The starting design is an antibody Fv modelled against the ribonuclease P protein component from Nitrospinota.

Target sequence: MPDQSFRKHERLLHRPQFKKIMAEGRKQRVEDLCTLFYLPNGLGHHRLGIIASRKIGNAVARNRAKRKIREVFRHHKQAGPAGMDVVVVSGRNLVPLPCTKLESKLSKPLRRMK

Starting design: VH: QVQLQESGPGLVKPSETLSLTCTVSGFPVRANGWHWVRQAPGKGLEWLGVIQGKSWTSYNTPFTSRLTISVDTSKNQFSLKLSSVTAADTAVYYCARLDPIEGTHWGQGTLVTVSS VL: EIVLTQSPDFQSVTPKEKVTITCRASQSVGSNLHWYQQKPDQSPKLLIKHASELVSGIPSRFSGSGSGTDFTLTINSLEAEDAATYYCQQVFILPLTFGQGTKLEIK

The predicted pose of the binder on its target:
């Protein structure tokens, strides 16, 4: 069975990693939905970190945003060059967006990461 | 299916540059991170550095001034140059793909001796 | 830099016995730790990936456990062919690092 789930080792968990990627990585805004920051990691697979602050909504809204972003990344593990650390900063307008629509907006940015 | 093979001179004189090439088959060199690891006789494994894509590199701290890793996408190869070698650089040198998800692939290793 | 410290450095073991090798990381690596076996004049061979996932083709007598900073490789019933040096490796943060190695010999 193909396993497209995000494994624990595919997640960015440390604050210094987030800061490094946002300071040194490339930045790409995706409409008013989110901002991507990304940097090569040398490890042959993508790692994902998500920032969903209180300004986008309550805990339910923030968790909903995170789940949608993870779902989209799960389907795009092979997008673009392998081995990118990616931080997604969610915007407010991502929260109500259907997952299929979010995926359509993110697929090209994810393929074009350098 | 991915295979890696080291090549280069087995003997290098002190103060000169050690130069090795790794030929990759079964996977595009531009699509992953490619590593060099060495092992001095009777000693442990020592990570030297990585190249990802055409030019993004990260080197282990003791080697930042002497080590260069590069890629040649047309030949599907990546290379190591270590300058100003001494006897302490005598080791078996391995090229490797160290992907935590797809697994690891190692070359067979090549002994480089630094001697007059 | 994440330092990996293995224990013991060396162990002489009777066949059929259980062997335990430990690896301690100087900071958490989650489950991003691999175990290798290396026999003389050979490249390292991956045994366990991600702390506990047995690699296809590796005998089931090998197992791995742990997360965070403390990890264990276990050989449940040692065979003569298991005489080798064993290394842990963290694959969480560059620079990648290895433990110093544990040499197993057969009595």
């Amino acid at each position: 069975m193909p396993d497209q789930s995000f494994r624990k080792h595919e997640r960015l968990l440390h604050r210094p990693q987030f800061k490094k990627i946002m300071a040194e990585g490339r930045k790409q805004r995706v409409e008013d939905l989110c901002t991507l920051f990304y940097l090569p990691n040398g490890l042959g697979h993508h790692r994902l970190g998500i920032i969903a602050s209180r300004k986008i909504g309550n805990a339910v809204a923030r968790n909903r945003a995170k789940r949608k972003i993870r779902e989209v990344f799960r389907h795009h593990k092979q997008a673009g060059p392998a081995g990118m650390d990616v931080v997604v900063v969610s915007g407010r307008n991502l929260v109500p967006l259907p997952c299929t629509k979010l995926e359509s907006k993110l697929s090209k940015p994810l393929r074009r990461m350098k | 299916q991915v295979q890696l093979q080291e090549s280069g001179p087995g003997l290098v004189k002190p103060s000169e540059t050690l130069s090795l090439t790794c030929t990759v088959s079964g996977f595009p060199v531009r699509a992953n991170g490619w590593h060099w690891v060495r092992q001095a006789p009777g000693k442990g494994l020592e990570w030297l550095g990585v190249i990802q894509g055409k030019s993004w590199t990260s080197y282990n701290t003791p080697f930042t001034s002497r080590l260069t890793i590069s890629v040649d996408t047309s030949k599907n190869q990546f290379s190591l140059k270590l300058s100003s070698v001494t006897a302490a650089d005598t080791a078996v040198y391995y090229c490797a793909r160290l992907d935590p998800i797809e697994g690891t692939h190692w070359g067979q290793g090549t002994l480089v001796t630094v001697s007059s | 830099e994440i330092v990996l410290t293995q224990s013991p450095d060396f162990q002489s073991v009777t066949p059929k016995e259980k062997v335990t090798i430990t690896c301690r990381a100087s900071q958490s690596v989650g489950s991003n730790l691999h175990w290798y076996q290396q026999k003389p004049d050979q490249s390292p061979k991956l045994l366990i990936k991600h702390a506990s996932e047995l690699v296809s083709g590796i005998p089931s007598r090998f197992s791995g456990s742990g997360s965070g900073t403390d990890f264990t490789l276990t050989i449940n019933s040692l065979e003569a062919e298991d005489a080798a040096t064993y290394y842990c490796q963290q694959v969480f943060i560059l620079p990648l690092t290895f433990g110093q190695g544990t040499k197993l010999e057969i009595k």

Binder residues are marked HC (heavy chain) or LC (light chain), and unmarked residues belong to the target. Numbering runs sequentially along each chain, with no antibody scheme. Every structure and outcome here is computed, and none has been measured.

The HC sits over the target's P40 to H45 stretch. HC H35 hydrogen bonds to the backbone of G42, while HC Q52 bonds to the backbones of G42, A82 and G83 and rests against P40 and G83. HC W56 also leans on P40, HC D99 meets G44, and HC P100 and HC I101 lie against H45. On the other chain, LC H50 touches H9, LC E53 forms a salt bridge with R7, and LC F92 lies against H14 and Q17 while its backbone bonds to R47.

## Trial 1: HC position 98

Changing L to D at position 98 of the HC is predicted to be tolerated. Both side chains only graze L43 from CDR-H3. Contacts from HC Q52 to P40, HC D99 to G44 and HC I101 to H45 drop out, though at no evident cost. The starting design remains the current lead.

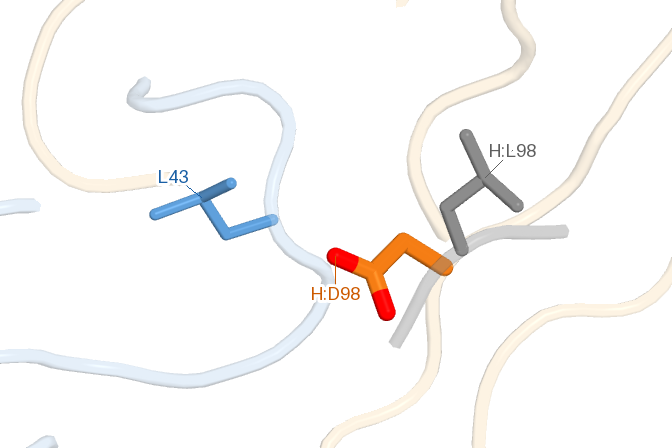
L to D at HC position 98 beside target L43, with the old side chain gray, the new one orange and the target blue. Throughout, dashed lines are the polar contacts of just the one model drawn; the text follows the consensus of the predictions, so the two can differ.

## Trial 2: HC position 50

The edit V to W at position 50 of the HC is predicted to be damaging. Valine in CDR-H2 only brushes G42, whereas tryptophan presses on P40 and G42, and HC W56 gains a contact with R26. These added contacts do not explain the decline, and valine stays.

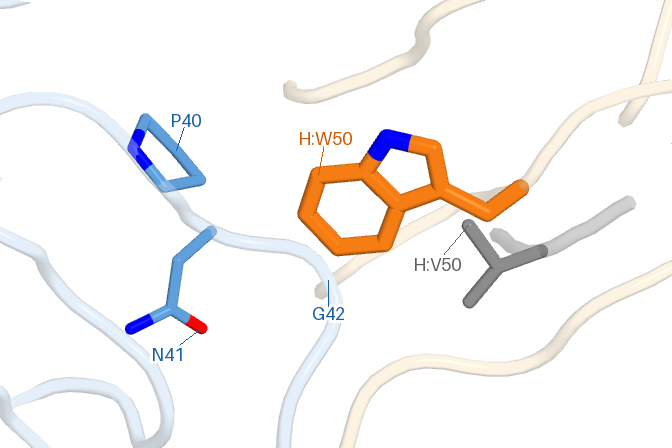
V to W at HC position 50, with target P40, N41 and G42.

## Trial 3: HC position 56

W to M at position 56 of the HC is predicted to be damaging. The CDR-H2 tryptophan lies against P40, but methionine finds no lasting partner and the binder shifts. Aromatic rings stack well on proline, so the flat indole probably helps fix the pose. The edit is dropped.

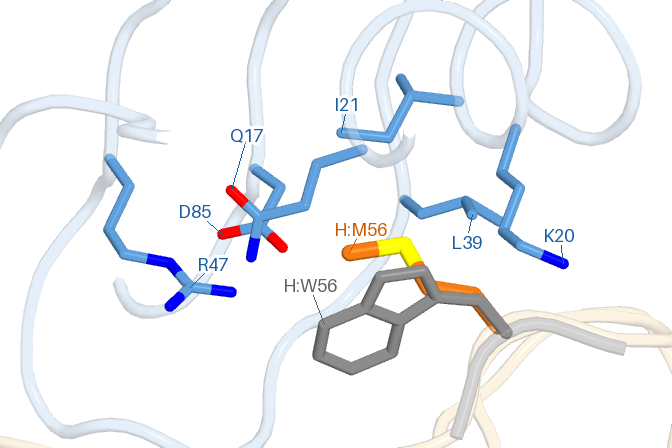
W to M at HC position 56, with the old binder laid onto the new pose and target residues including K20, L39 and R47.

## Trial 4: HC position 52

With Q to W at position 52 of the HC, the predicted effect is severely damaging. Glutamine's amide ties CDR-H2 to the backbones of G42, A82 and G83, and with tryptophan the binder cannot be placed reliably. An amide both donates and accepts hydrogen bonds, a role the bulky indole is unlikely to fill. The current lead stands.

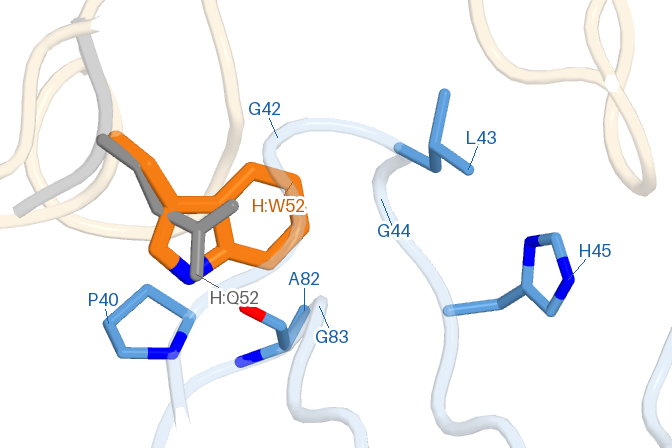
Q to W at HC position 52, with the variant laid onto the earlier pose near target P40, G42, A82 and G83.

## Trial 5: LC position 92

In the LC, F to Q at position 92 is predicted to be tolerated. The ring's packing against H14 and Q17 gives way to a contact with L13 and to side-chain and backbone hydrogen bonds with Q17, while the backbone bond to R47 survives. Nearby, the LC S28 backbone bonds to H14, LC N32 bonds to the H9 backbone, and LC I93 meets H14. The gains may simply offset the lost ring, and the edit is not kept.

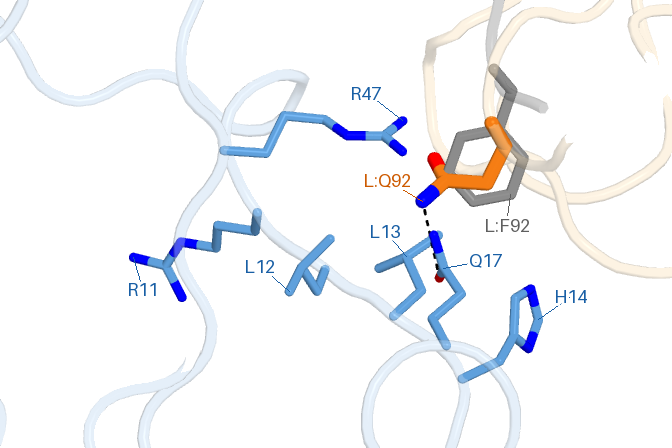
F to Q at LC position 92, with target L13, H14, Q17 and R47.

## Trial 6: HC position 33

The edit G to H at position 33 of the HC is predicted to be highly damaging. This CDR-H1 glycine sits just within reach of G42, and the histidine variant has no dependable pose. There is probably no room for a ring so close to the target loop, so glycine is retained.

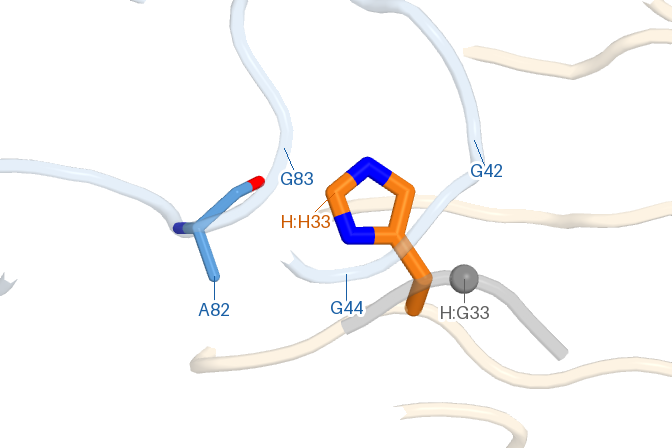
G to H at HC position 33, with target G42, G44, A82 and G83.

## Trial 7: HC position 52

Changing Q to Y at position 52 of the HC is predicted to be severely damaging. As with tryptophan, no trustworthy complex emerges. Tyrosine has a hydroxyl, but its rigid ring presumably cannot reproduce the amide's bonds to G42, A82 and G83. Glutamine stays.

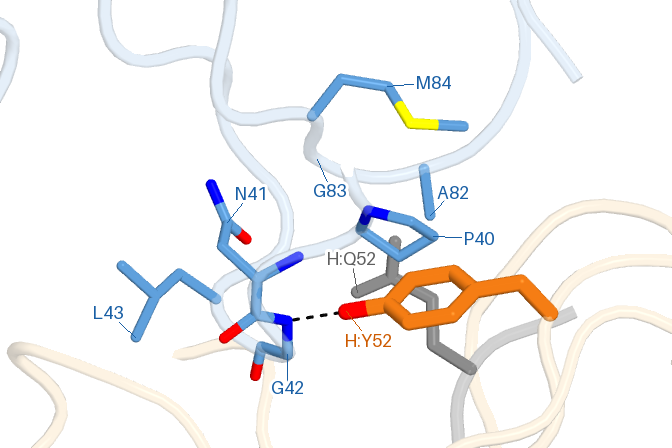
Q to Y at HC position 52, with target P40, G42, A82 and G83.

## Trial 8: LC position 93

I to Y at position 93 of the LC is predicted to be advantageous. Isoleucine in CDR-L3 only skims Q17, while tyrosine settles against P16 and K20 on a target helix. Its longer, flat side chain plausibly suits the proline ring and the hydrocarbon stem of lysine. This variant becomes the current lead.

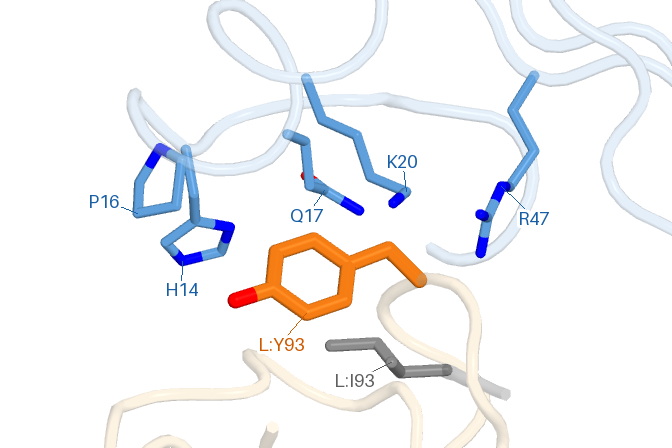
I to Y at LC position 93, with target P16, Q17 and K20.

## Trial 9: HC position 102

In the HC, E to N at position 102 is predicted to be advantageous. Glutamate has no stable partner on the target, whereas asparagine hydrogen bonds to the G44 backbone. The shorter, neutral amide can donate a hydrogen bond, which may suit this loop better than a carboxylate does. The edit joins LC Y93 in the current lead.

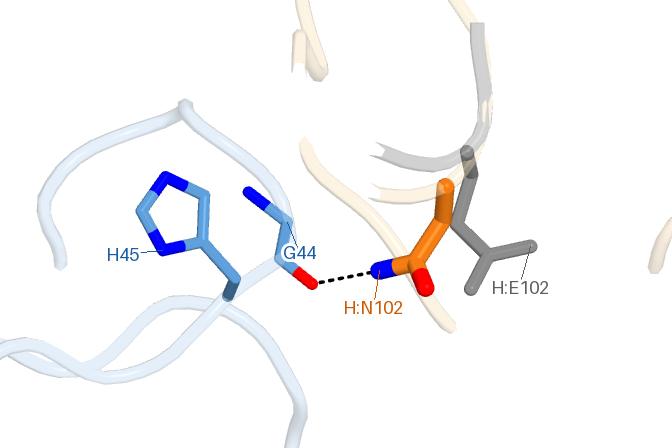
E to N at HC position 102, with target G44 and H45.

## Trial 10: LC position 31

For S to E at position 31 of the LC, the predicted effect is neutral. Serine in CDR-L1 makes no persistent contact, and glutamate forms a salt bridge with K8. The pair may gain little over interacting with water. The current lead keeps serine.

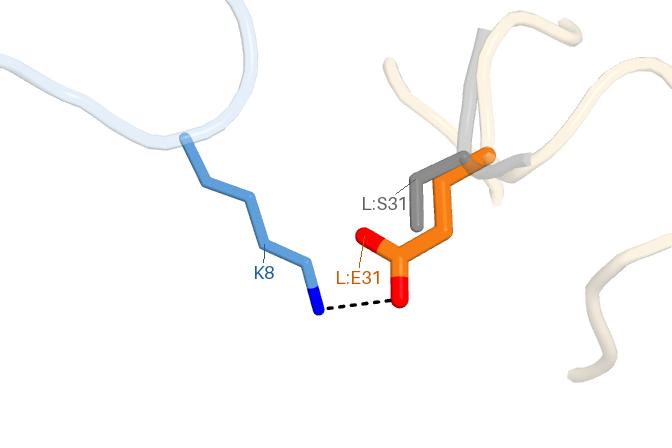
S to E at LC position 31, with target K8.

## Trial 11: LC position 50

The edit H to Q at position 50 of the LC is predicted to be damaging. In the current lead, this CDR-L2 histidine both rests against H9 and hydrogen bonds to it. Glutamine sustains neither contact, which suggests that polarity without the ring's shape is not enough. Histidine is kept.

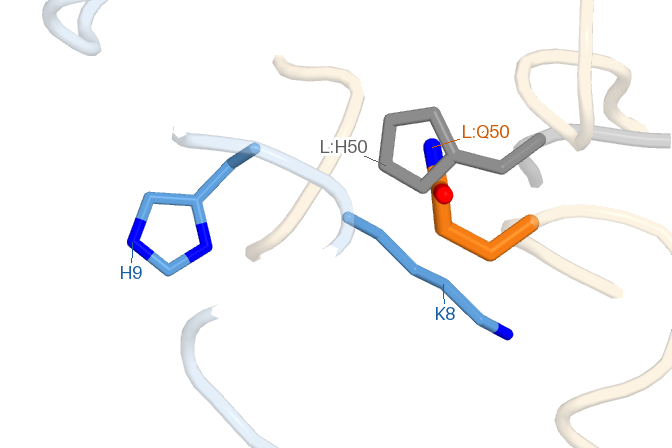
H to Q at LC position 50, with target K8 and H9.

## Trial 12: HC position 52

Q to S at position 52 of the HC is predicted to be severely damaging. Serine only grazes P40 and G42, and the bonds to the target backbone vanish. Since a small residue fails as well as large ones, crowding cannot be the whole explanation. The site appears to need glutamine's amide at glutamine's reach, and the edit is discarded.

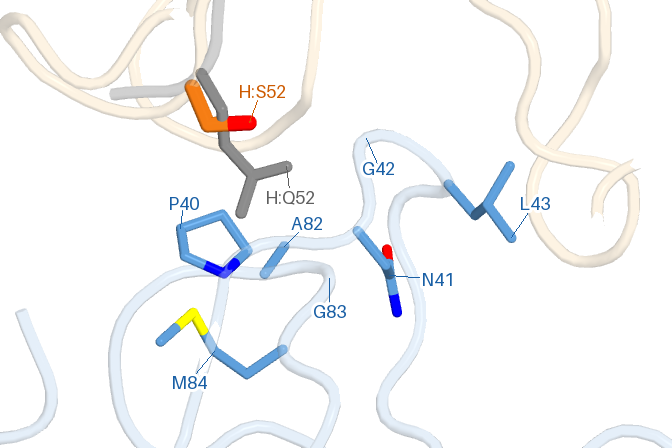
Q to S at HC position 52, with target P40, G42, A82 and G83.

## Trial 13: LC position 94

Changing L to T at position 94 of the LC is predicted to be tolerated. Both residues hydrogen bond to K20 through their own backbone, which likely explains why the swap matters little. The current lead is unchanged.

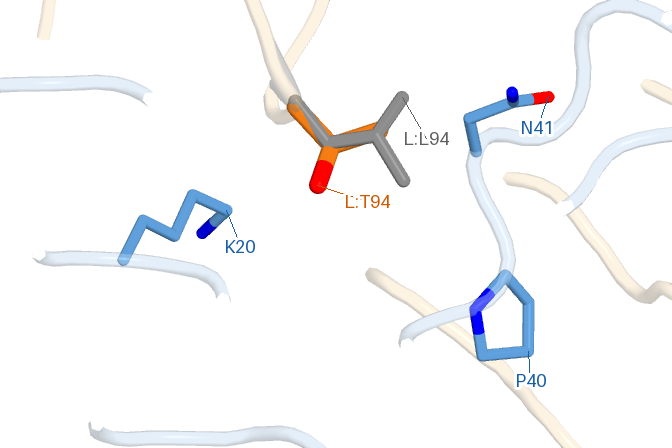
L to T at LC position 94, with target K20, P40 and N41.

## Trial 14: HC position 101

With I to P at position 101 of the HC, the predicted effect is highly damaging. Isoleucine lies against H9 and H45 in the current lead, and proline holds neither. The contacts of HC P100 with H45 and HC N102 with G44 also go, as does the packing of HC H35 against G42. Consecutive prolines may bend CDR-H3 out of shape. Isoleucine stays.

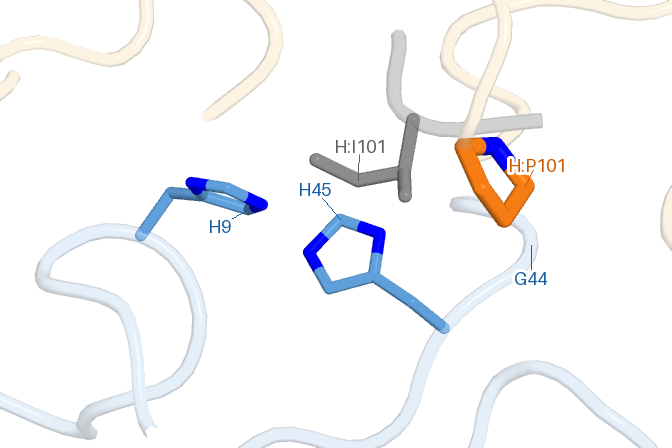
I to P at HC position 101, with target H9, G44 and H45.

## Trial 15: HC position 98

In the HC, L to K at position 98 is predicted to be damaging. Leucine only brushes G42 and L43, while lysine presses on L43 and the binder moves. HC H35 loses its packing against G42, and HC D99 parts from L43 and G44, although LC E53 gains R7, LC F92 gains L13 and LC Y93 gains H14. Aspartate is tolerated here in the starting design, so lysine's length or positive charge is a likelier cause than the loss of leucine. The edit is left out.

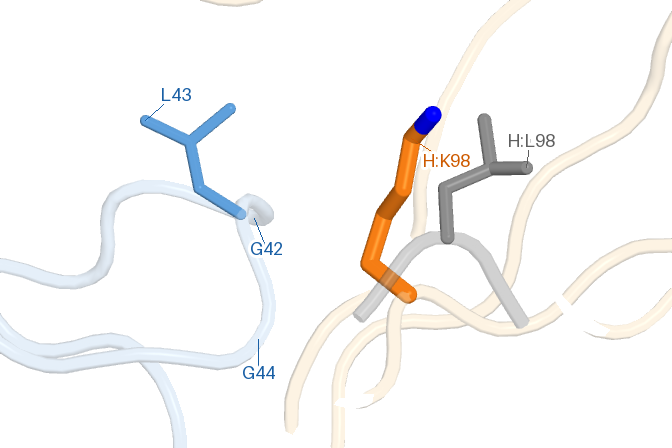
L to K at HC position 98, with the old binder laid onto the new pose near target G42, L43 and G44.

## Trial 16: LC position 30

G to M at position 30 of the LC is predicted to be severely damaging. Methionine turns glycine's glancing contact with H14 into a firm one. However, LC F92 loses a contact with P16, and LC Y93 gives up K20 while gaining Q17. The added bulk in CDR-L1 may disturb how CDR-L3 meets the helix. Glycine remains.

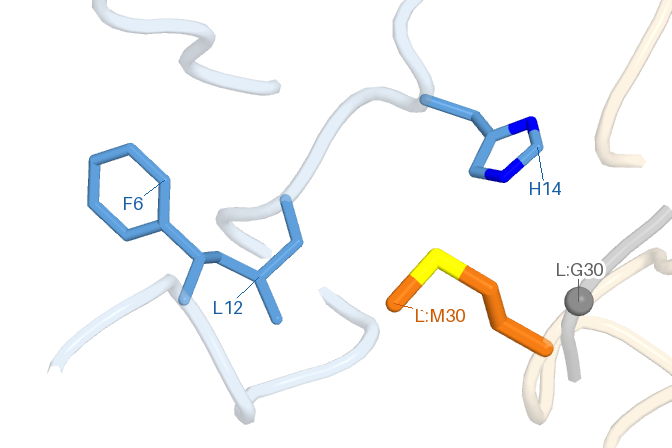
G to M at LC position 30, with target F6, L12 and H14.

## Trial 17: LC position 32

Changing N to D at position 32 of the LC is predicted to be advantageous. Asparagine only skims Q17 and R47, whereas aspartate forms a salt bridge with R47. The bridge from LC E53 to R7, which has lapsed since the starting design, also returns. Aspartate probably helps by adding a complementary charge with almost no change in shape. The edit is carried forward.

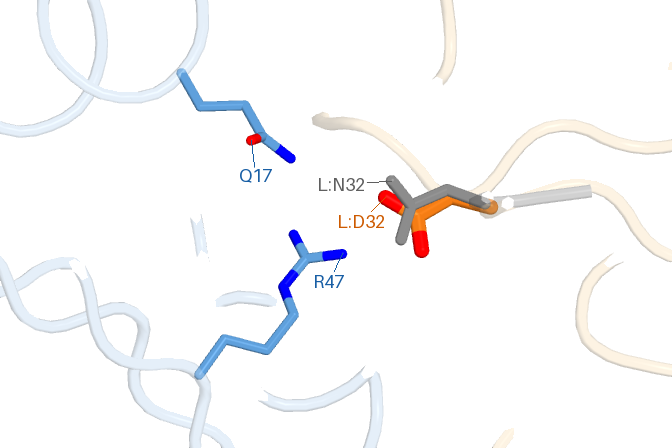
N to D at LC position 32, with target Q17 and R47.

## The resulting design

The best design combines I to Y at LC position 93, E to N at HC position 102 and N to D at LC position 32. It is predicted to be far better than the starting design, and its interface is modelled with confidence.

Final design: VH: QVQLQESGPGLVKPSETLSLTCTVSGFPVRANGWHWVRQAPGKGLEWLGVIQGKSWTSYNTPFTSRLTISVDTSKNQFSLKLSSVTAADTAVYYCARLDPINGTHWGQGTLVTVSS VL: EIVLTQSPDFQSVTPKEKVTITCRASQSVGSDLHWYQQKPDQSPKLLIKHASELVSGIPSRFSGSGSGTDFTLTINSLEAEDAATYYCQQVFYLPLTFGQGTKLEIK

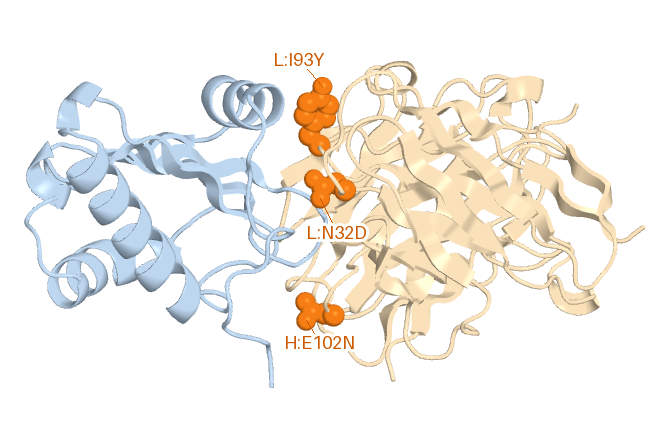
The final complex, with the target pale blue, the binder pale orange and the side chains that differ from the start as orange spheres.

## What this target wants

Along the target's P40 to H45 stretch, the predictions favor amides that reach the backbone: glutamine at HC 52 above all, and asparagine at HC 102. Around them they favor tryptophan at HC 56 against P40 and isoleucine at HC 101 against H45. On the LC side, they favor tyrosine at LC 93 over P16 and K20, histidine at LC 50 against H9, and aspartate at LC 32 opposite R47.

The predictions argue against replacing the glycines at HC 33 and LC 30 with bulky residues, and against tryptophan at HC 50, lysine at HC 98 and proline at HC 101. LC 31, LC 92 and LC 94 each accept the polar replacement tried, without benefit. An added contact is thus no guarantee of a predicted gain. The favored edits give a loosely engaged position a chemically suitable partner while leaving the surrounding contacts intact.